Student: How does a binder grip a site where greasy methionines and phenylalanines lie beside histidines, an aspartate and exposed backbone? The target is a Streptomyces protein containing a mycothiol-dependent maleylpyruvate isomerase metal-binding domain.

Target: MSRFFKKRGPGRSYGRGMDTNPVKTYGIGELLEMARERALPVVAGIPDTALDGPTPCAEYDVKALFNHLLHVVVQFQRLAVKQDSDFSETPDRLAAGPEWRALFAEETDRLVEVWSAPGAEEGTTGAMNMPARLVGSMALLDLTVHVWDLARATGQEYPSADEAVVAELAAAVAELEPTARKMGVFGAPVPVAEDAPPFERLLADTGRDPHWTP

Starting 64-residue minibinder: MNIIFIDISGMSLDEKIDYYGKLVELIPFLAYIFPPQTKKGRKKAKKLYKKYYKKYKKALKEKQ

Predicted structure:
């Protein structure tokens, strides 16, 4: 318990918060790399025999969810360079060849690269002119939560997401919540313990049962 | 980023066309990124899209 109340400067002194030393914040590209590092073992570990299995997303089996996630990964590369996205169809990238696990690794590497480039998270992007950092956080949410979905669906462990990733996603979900609820895209929040770990709370806030099993 | 369901009564026709056109693009985009977990949620998203698509098309016709 000695580290329970780590102090980071006095609560009432405002002069220190105003000094010129940089405050470490993570760029979207850095957060996507953290999410990618957790995603690669999960995708590599999906057996071909599991592709028709159910997932926490009731409308998607494992194959459909993977194709959906990979399409998000591909299209959000365009949004990082201020181009429009196209979600009118979801290509069946597993049918394109046997190396779909390597394709996921390649495409997520490109996603990290383009979101790490200068200007990617600044301004707006896409036909809707949404704030670019918020758009990047949407990619981060899918690369985190849908990978958790795949892990649960295939009997794999998903380590809790990095603290920095969870913090960014919690902020993004809070910003999106009024719109998402009116659109019906978030499920009803699942109850969790008051002291639930932050990642379990994030899953529950997006309508997932953190203890879901096939 | 709460642009959906704002009061637009003071907007010009051109501003309404821009607003409705953005919603017609935004609704399917968010529904794809965050797929509705239930049939009720999917119906709600489709209903919103149809509502703003009709408003968009009506506004375009009024401009002609």
């Amino acid at each position: 318990m000695s580290r329970f109340f780590k102090k980071r400067g006095p609560g009432r002194s405002y002069g220190r918060g105003m000094d010129t030393n940089p405050v470490k914040t993570y760029g979207i590209g850095e957060l996507l790399e953290m999410a990618r590092e957790r995603a690669l073992p999960v995708v590599a570990g999906i057996p071909d025999t599991a592709l028709d299995g159910p997932t926490p997303c009731a409308e998607y089996d494992v194959k459909a969810l993977f194709n959906h996630l990979l399409h998000v990964v591909v299209q959000f590369q365009r949004l990082a360079v201020k181009q429009d996205s196209d979600f009118s169809e979801t290509p069946d990238r597993l049918a394109a060849g046997p190396e779909w696990r390597a394709l996921f690794a390649e495409e997520t590497d490109r996603l990290v690269e383009v979101w790490s480039a200068p200007g990617a998270e600044e301004g707006t992007t896409g036909a809707m002119n949404m704030p670019a950092r918020l758009v990047g956080s949407m990619a981060l949410l899918d690369l985190t939560v849908h990978v958790w979905d795949l892990a649960r669906a295939t009997g794999q462990e998903y380590p809790s997401a990095d603290e920095a990733v969870v913090a960014e996603l919690a902020a993004a979900v809070a910003e999106l919540e009024p719109t998402a609820r009116k659109m019906g895209v978030f499920g009803a929040p699942v109850p969790v313990a008051e002291d639930a770990p932050p990642f379990e709370r994030l899953l529950a806030d997006t309508g997932r049962d953190p203890h879901w099993t096939p | 980023m709460n642009i959906i369901f704002i009061d637009i009564s003071g907007m010009s026709l051109d501003e309404k066309i821009d607003y409705y056109g953005k919603l017609v693009e935004l609704i399917p985009f968010l529904a794809y990124i965050f797929p509705p977990q239930t049939k009720k949620g999917r119906k709600k998203a489709k209903k919103l899209y149809k509502k703003y698509y009709k408003k968009y098309k009506k506004a375009l016709k009024e401009k002609q």

Tutor: It must cover nonpolar surface without stranding polar groups. Every structure and outcome here is a computed prediction, not a laboratory measurement. Each round compares a binder variant with the incumbent, the best design so far. Residues numbered above 64 are the target's; lower ones are the binder's unless I say otherwise.

Student: What do I4V, in the opening loop, and L30F, in the first helix, do?

Tutor: The modelled interface improves, and both are kept. Leu30 touches Met138 and Met183; Phe30 adds Met130, Leu176, Thr179 and Ala180, while Val4 only grazes Thr179. The ring plausibly fills a hydrophobic hollow, though this round doesn't separate the substitutions.

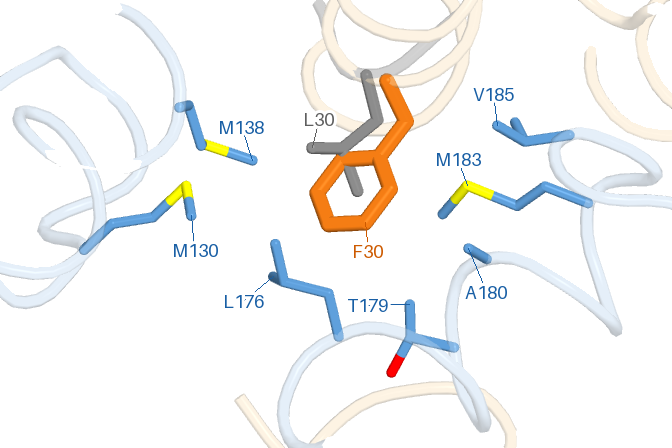
L30F, with the old side chain gray, the new one orange, and target residues including Met138 and Met183 blue. Each close-up shows one of several predicted models, with close polar atoms joined by dashes; the discussion ignores those that don't recur across predictions.

Student: And I33K, further along that helix?

Tutor: It ranks far lower. Ile33 lies against Val72, Phe76 and Met138, whereas the lysine variant has no reliable placement. Burying a charge there is probably costly.

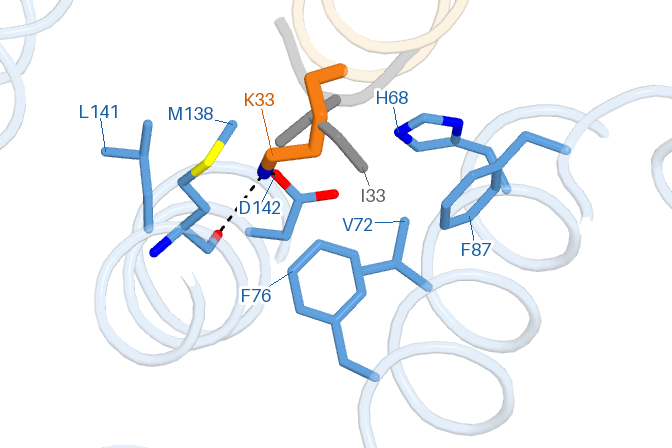
I33K beside target Val72, Phe76 and Met138.

Student: What about Y32F with P36I, in the loop between the helices?

Tutor: That pair is predicted to bind worse. Tyr32 contacts His68, His71, Val72 and Phe87 and hydrogen-bonds to Thr90. Phe32, lacking the hydroxyl, moves toward the target's Tyr60 and His146. Ile36 keeps proline's Val185 contact and adds Phe186. Either substitution could be responsible.

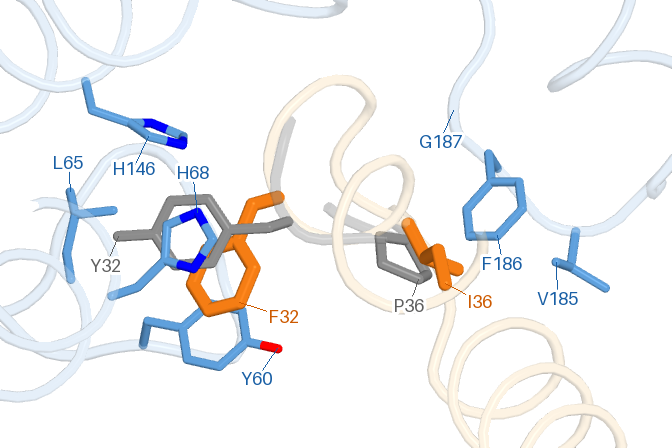
Y32F and P36I near target Tyr60, His68 and Val185, with the old binder laid onto the new pose.

Student: How does G41V fare in the second helix?

Tutor: It is expected to be a much weaker binder. Gly41 just brushes Met183 and Gly184, and with valine no dependable pose emerges. There may be no room for a branched side chain.

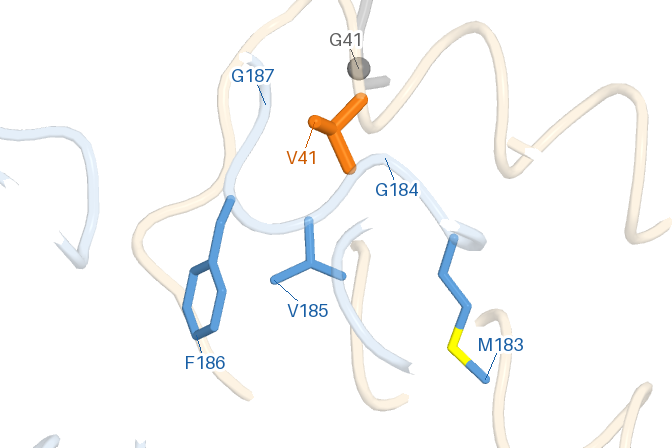
G41V laid onto the earlier pose, near target Met183 and Gly184.

Student: Back in the first helix, L26F?

Tutor: It ranks higher and becomes the incumbent. Phe26 keeps Met128 and trades Met183 for Met130 and Thr179; flexible methionines often accommodate aromatic rings well. Asn2 also gains hydrogen bonds to Thr179 and the Pro178 backbone.

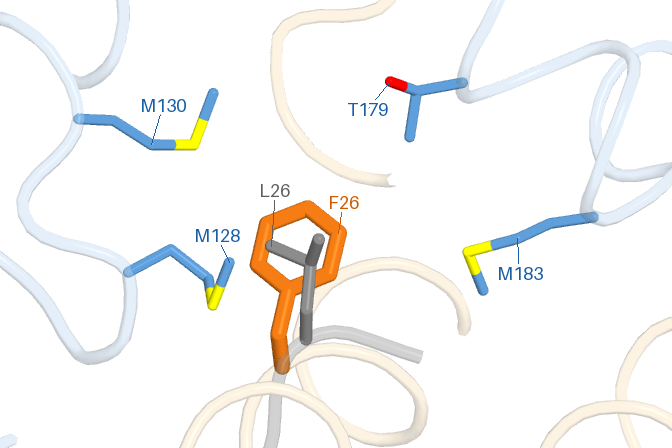
L26F among target Met128, Met130, Thr179 and Met183.

Student: Suppose Q37P in the connecting loop accompanies K44F in the second helix?

Tutor: The modelled interface deteriorates sharply. Gln37 forms a backbone-to-backbone hydrogen bond with Val185, and Lys44 bonds to the Arg181 backbone. Both bonds disappear, consistent with proline lacking an amide hydrogen and phenylalanine a side-chain donor.

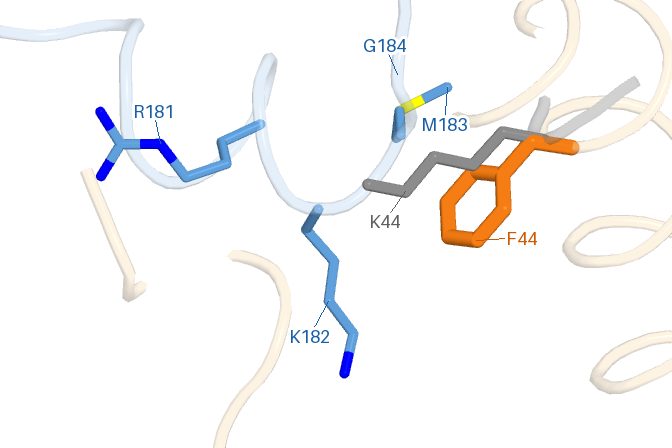
K44F beside target Arg181, Met183 and Gly184.

Student: What about P35F and Q37W, both in that loop?

Tutor: They are predicted to bind far worse. Pro35 nestles against the target's Tyr60, His68 and His146, while Phe35 merely skims Thr206. Trp37 reaches Phe186, Thr206 and Gly207 but loses the Val185 bond. The pose shifts, perhaps to accommodate the bulk.

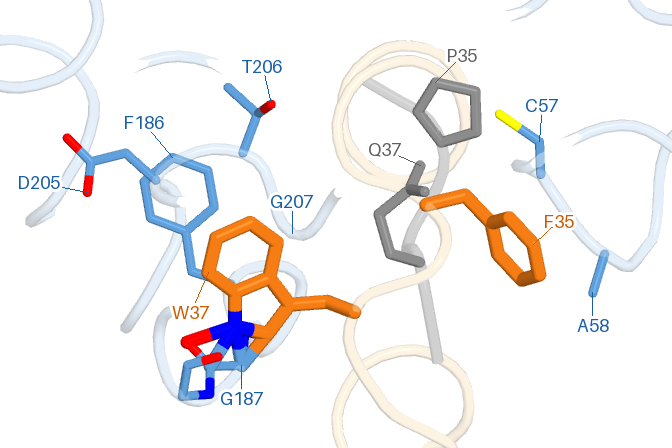
Q37W and P35F near target Phe186, Thr206 and Gly207.

Student: And M1Y at the chain's tip, with F30M?

Tutor: This variant ranks lower. Tyr1 gains hydrogen bonds with Met128 and Glu175, but Met30 retains only Met183 from the ring's broad contacts, and Asn2 loses its bonds. Underfilling the hollow is a plausible cause.

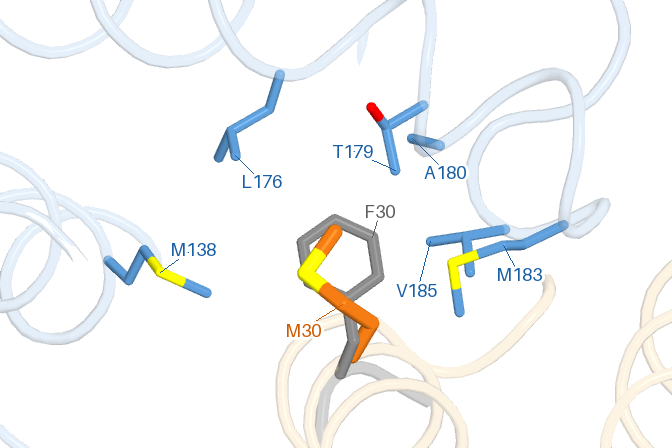
F30M among target Met138, Leu176 and Met183.

Student: Does A31S, in the first helix, matter?

Tutor: It ranks about the same, so the incumbent stays. Both side chains only graze Met183, suggesting a peripheral position.

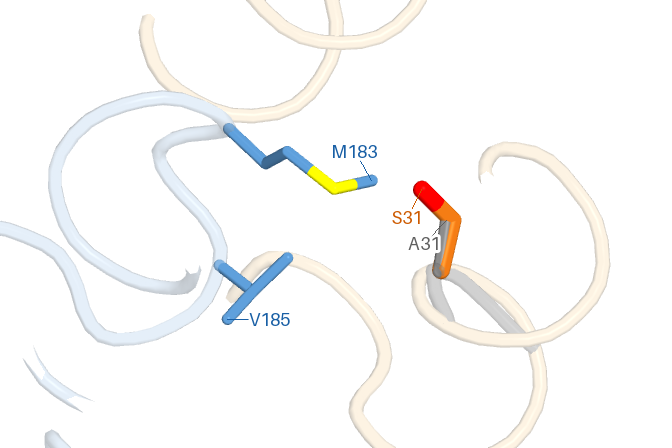
A31S near target Met183 and Val185.

Student: What happens with F30E plus G41I?

Tutor: A far weaker binder is expected, with no settled pose. Glutamate brings charge to Phe30's largely nonpolar surroundings, and isoleucine adds bulk where valine already fares badly. Either might suffice.

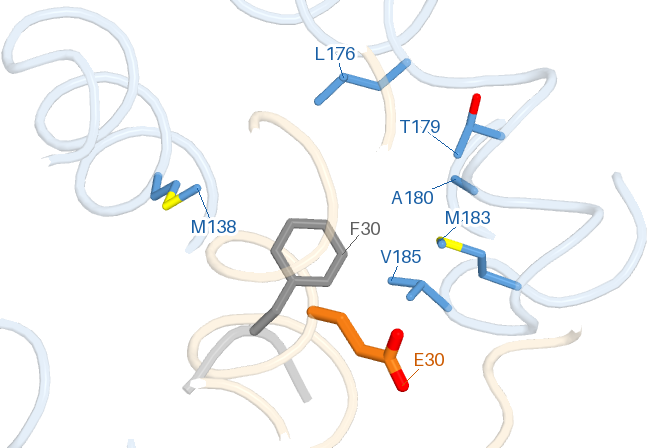
F30E among target Met138, Leu176 and Met183.

Student: What does Y32F do alone?

Tutor: It ranks far lower. The ring keeps its neighbours, but the Thr90 hydrogen bond goes, as do the backbone bonds from residue 32 to His68 and Gln37 to Val185. Since only a hydroxyl is removed, that group probably helps position this whole stretch.

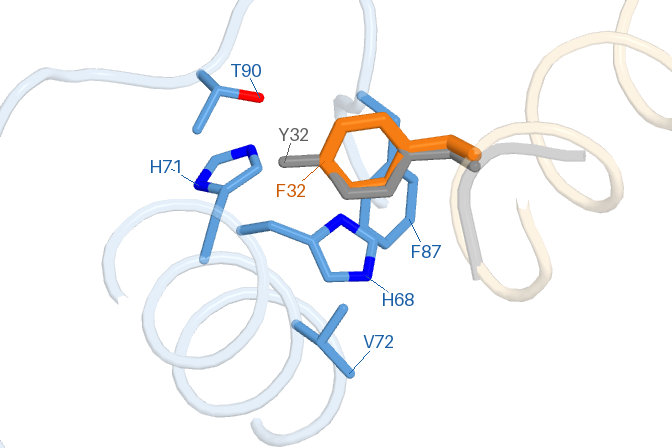
Y32F beside target His68, Phe87 and Thr90.

Student: How about N2I and V4Y in the opening loop?

Tutor: Binding is predicted to be worse. Ile2 meets Pro131 and Glu175, and Tyr4 adds Met128 and Met130, but Asn2's hydrogen bonds are lost. The extra nonpolar contact apparently doesn't compensate.

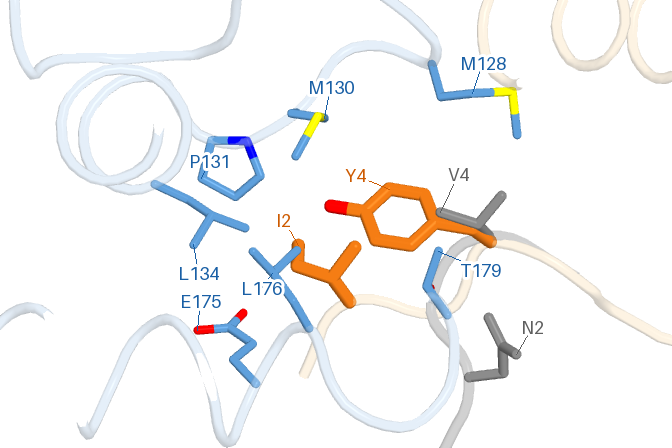
N2I and V4Y near target Met130, Glu175 and Thr179, with the old binder laid onto the new pose.

Student: And Q37F with K44S?

Tutor: The modelled interface deteriorates. Phe37 touches the target's Cys57 and Arg208, giving up the Val185 bond. The shorter Ser44 bonds to the backbone of Met183 instead of Arg181. Phe34 and Pro36 also leave Val185, suggesting a loosened loop.

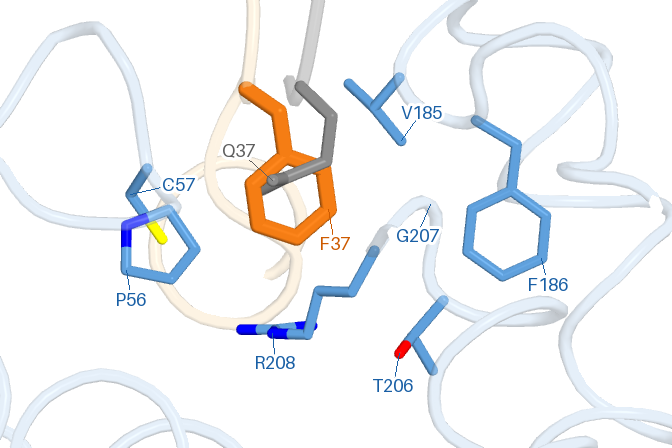
Q37F near target Cys57, Val185 and Arg208.

Student: What of N2K by itself?

Tutor: It is expected to be a weaker binder. Lys2 finds no lasting partner in place of Pro178 and Thr179, and Gln37's bond to Val185 goes too. Asparagine's short amide seems better suited here.

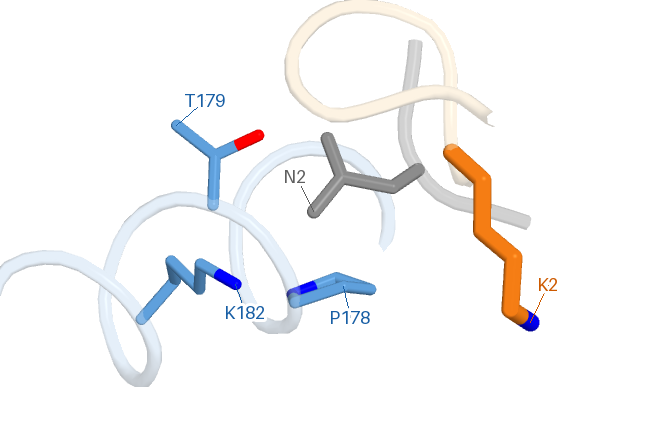
N2K near target Pro178, Thr179 and Lys182.

Student: How do Y32Q and I33H fare together?

Tutor: They rank far lower. Gln32 bonds to the Phe87 backbone, and His33 to Asp142 and the Met138 backbone, but the pair abandons His71, Val72 and Thr90. The new hydrogen bonds may not repay the lost packing and the cost of shedding water.

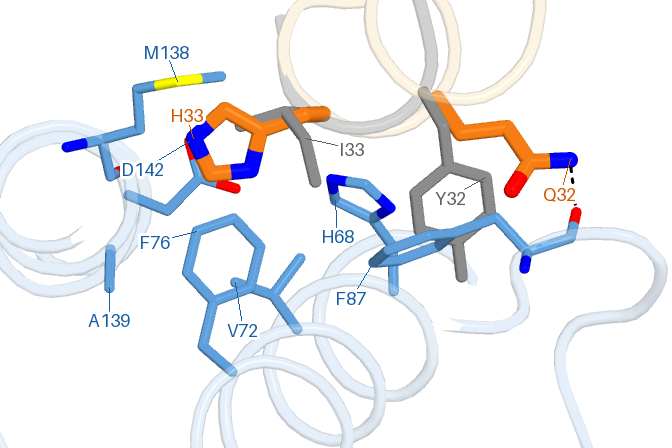
I33H and Y32Q among target Val72, Phe87 and Asp142.

Student: What about I3G in the opening loop and F29D in the first helix?

Tutor: The pair is predicted to bind better and is kept. Asp29 retains Phe87 but loses Phe76 and Met138, and residue 3 makes only glancing contact either way. Ile33 picks up Met138, while Val4 gains Met128 and a backbone hydrogen bond to Thr179 as Asn2 lets go. Glycine may allow the loop to resettle, but the contacts don't explain any benefit from aspartate, and neither substitution is tested alone.

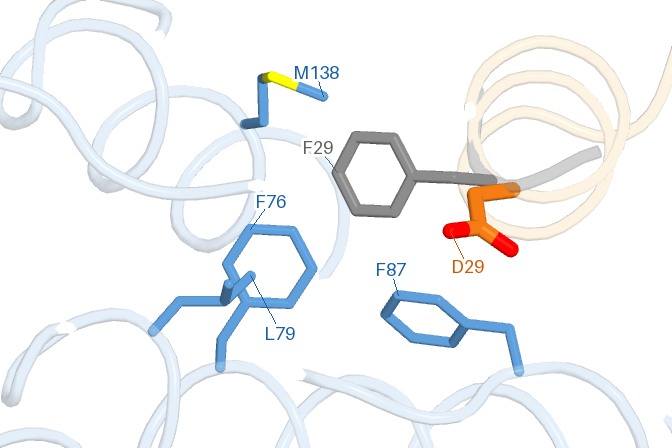
F29D near target Phe76, Phe87 and Met138.

Student: Which design comes out best overall?

Tutor: The one carrying I3G, I4V, L26F, F29D and L30F, which ranks far higher than the start and has a confidently predicted interface: MNGVFIDISGMSLDEKIDYYGKLVEFIPDFAYIFPPQTKKGRKKAKKLYKKYYKKYKKALKEKQ

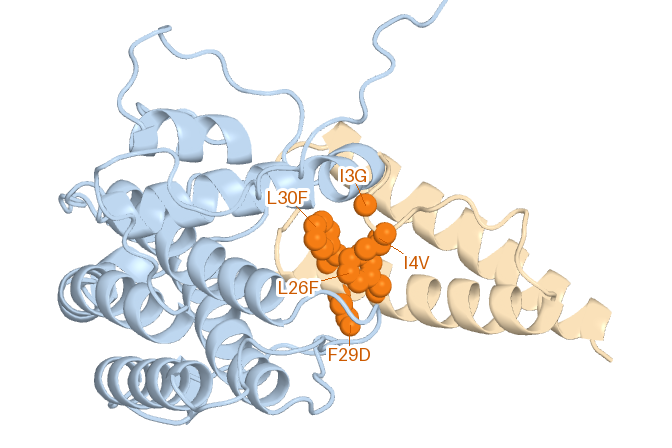
The final complex, with the target pale blue, the binder pale orange and side chains that differ from the start as orange spheres.

Student: So what does this target want from a binder?

Tutor: The predictions favor aromatic rings at binder positions 26 and 30 against the methionine-rich surface, alongside Phe34, which is never varied. They favor tyrosine, hydroxyl included, at 32 and a nonpolar side chain at 33. Paired substitutions suggest keeping compact Pro35, the backbone bond from Gln37 to Val185, and Lys44's reach to Arg181. The opening loop seems to benefit from a hydrogen bond to Thr179, whether from Asn2 or the Val4 backbone. The predictions argue against bulk at 41, large rings in the connecting loop, and charge at 33 or probably 30, although charge is tolerated at 29 alongside Gly3.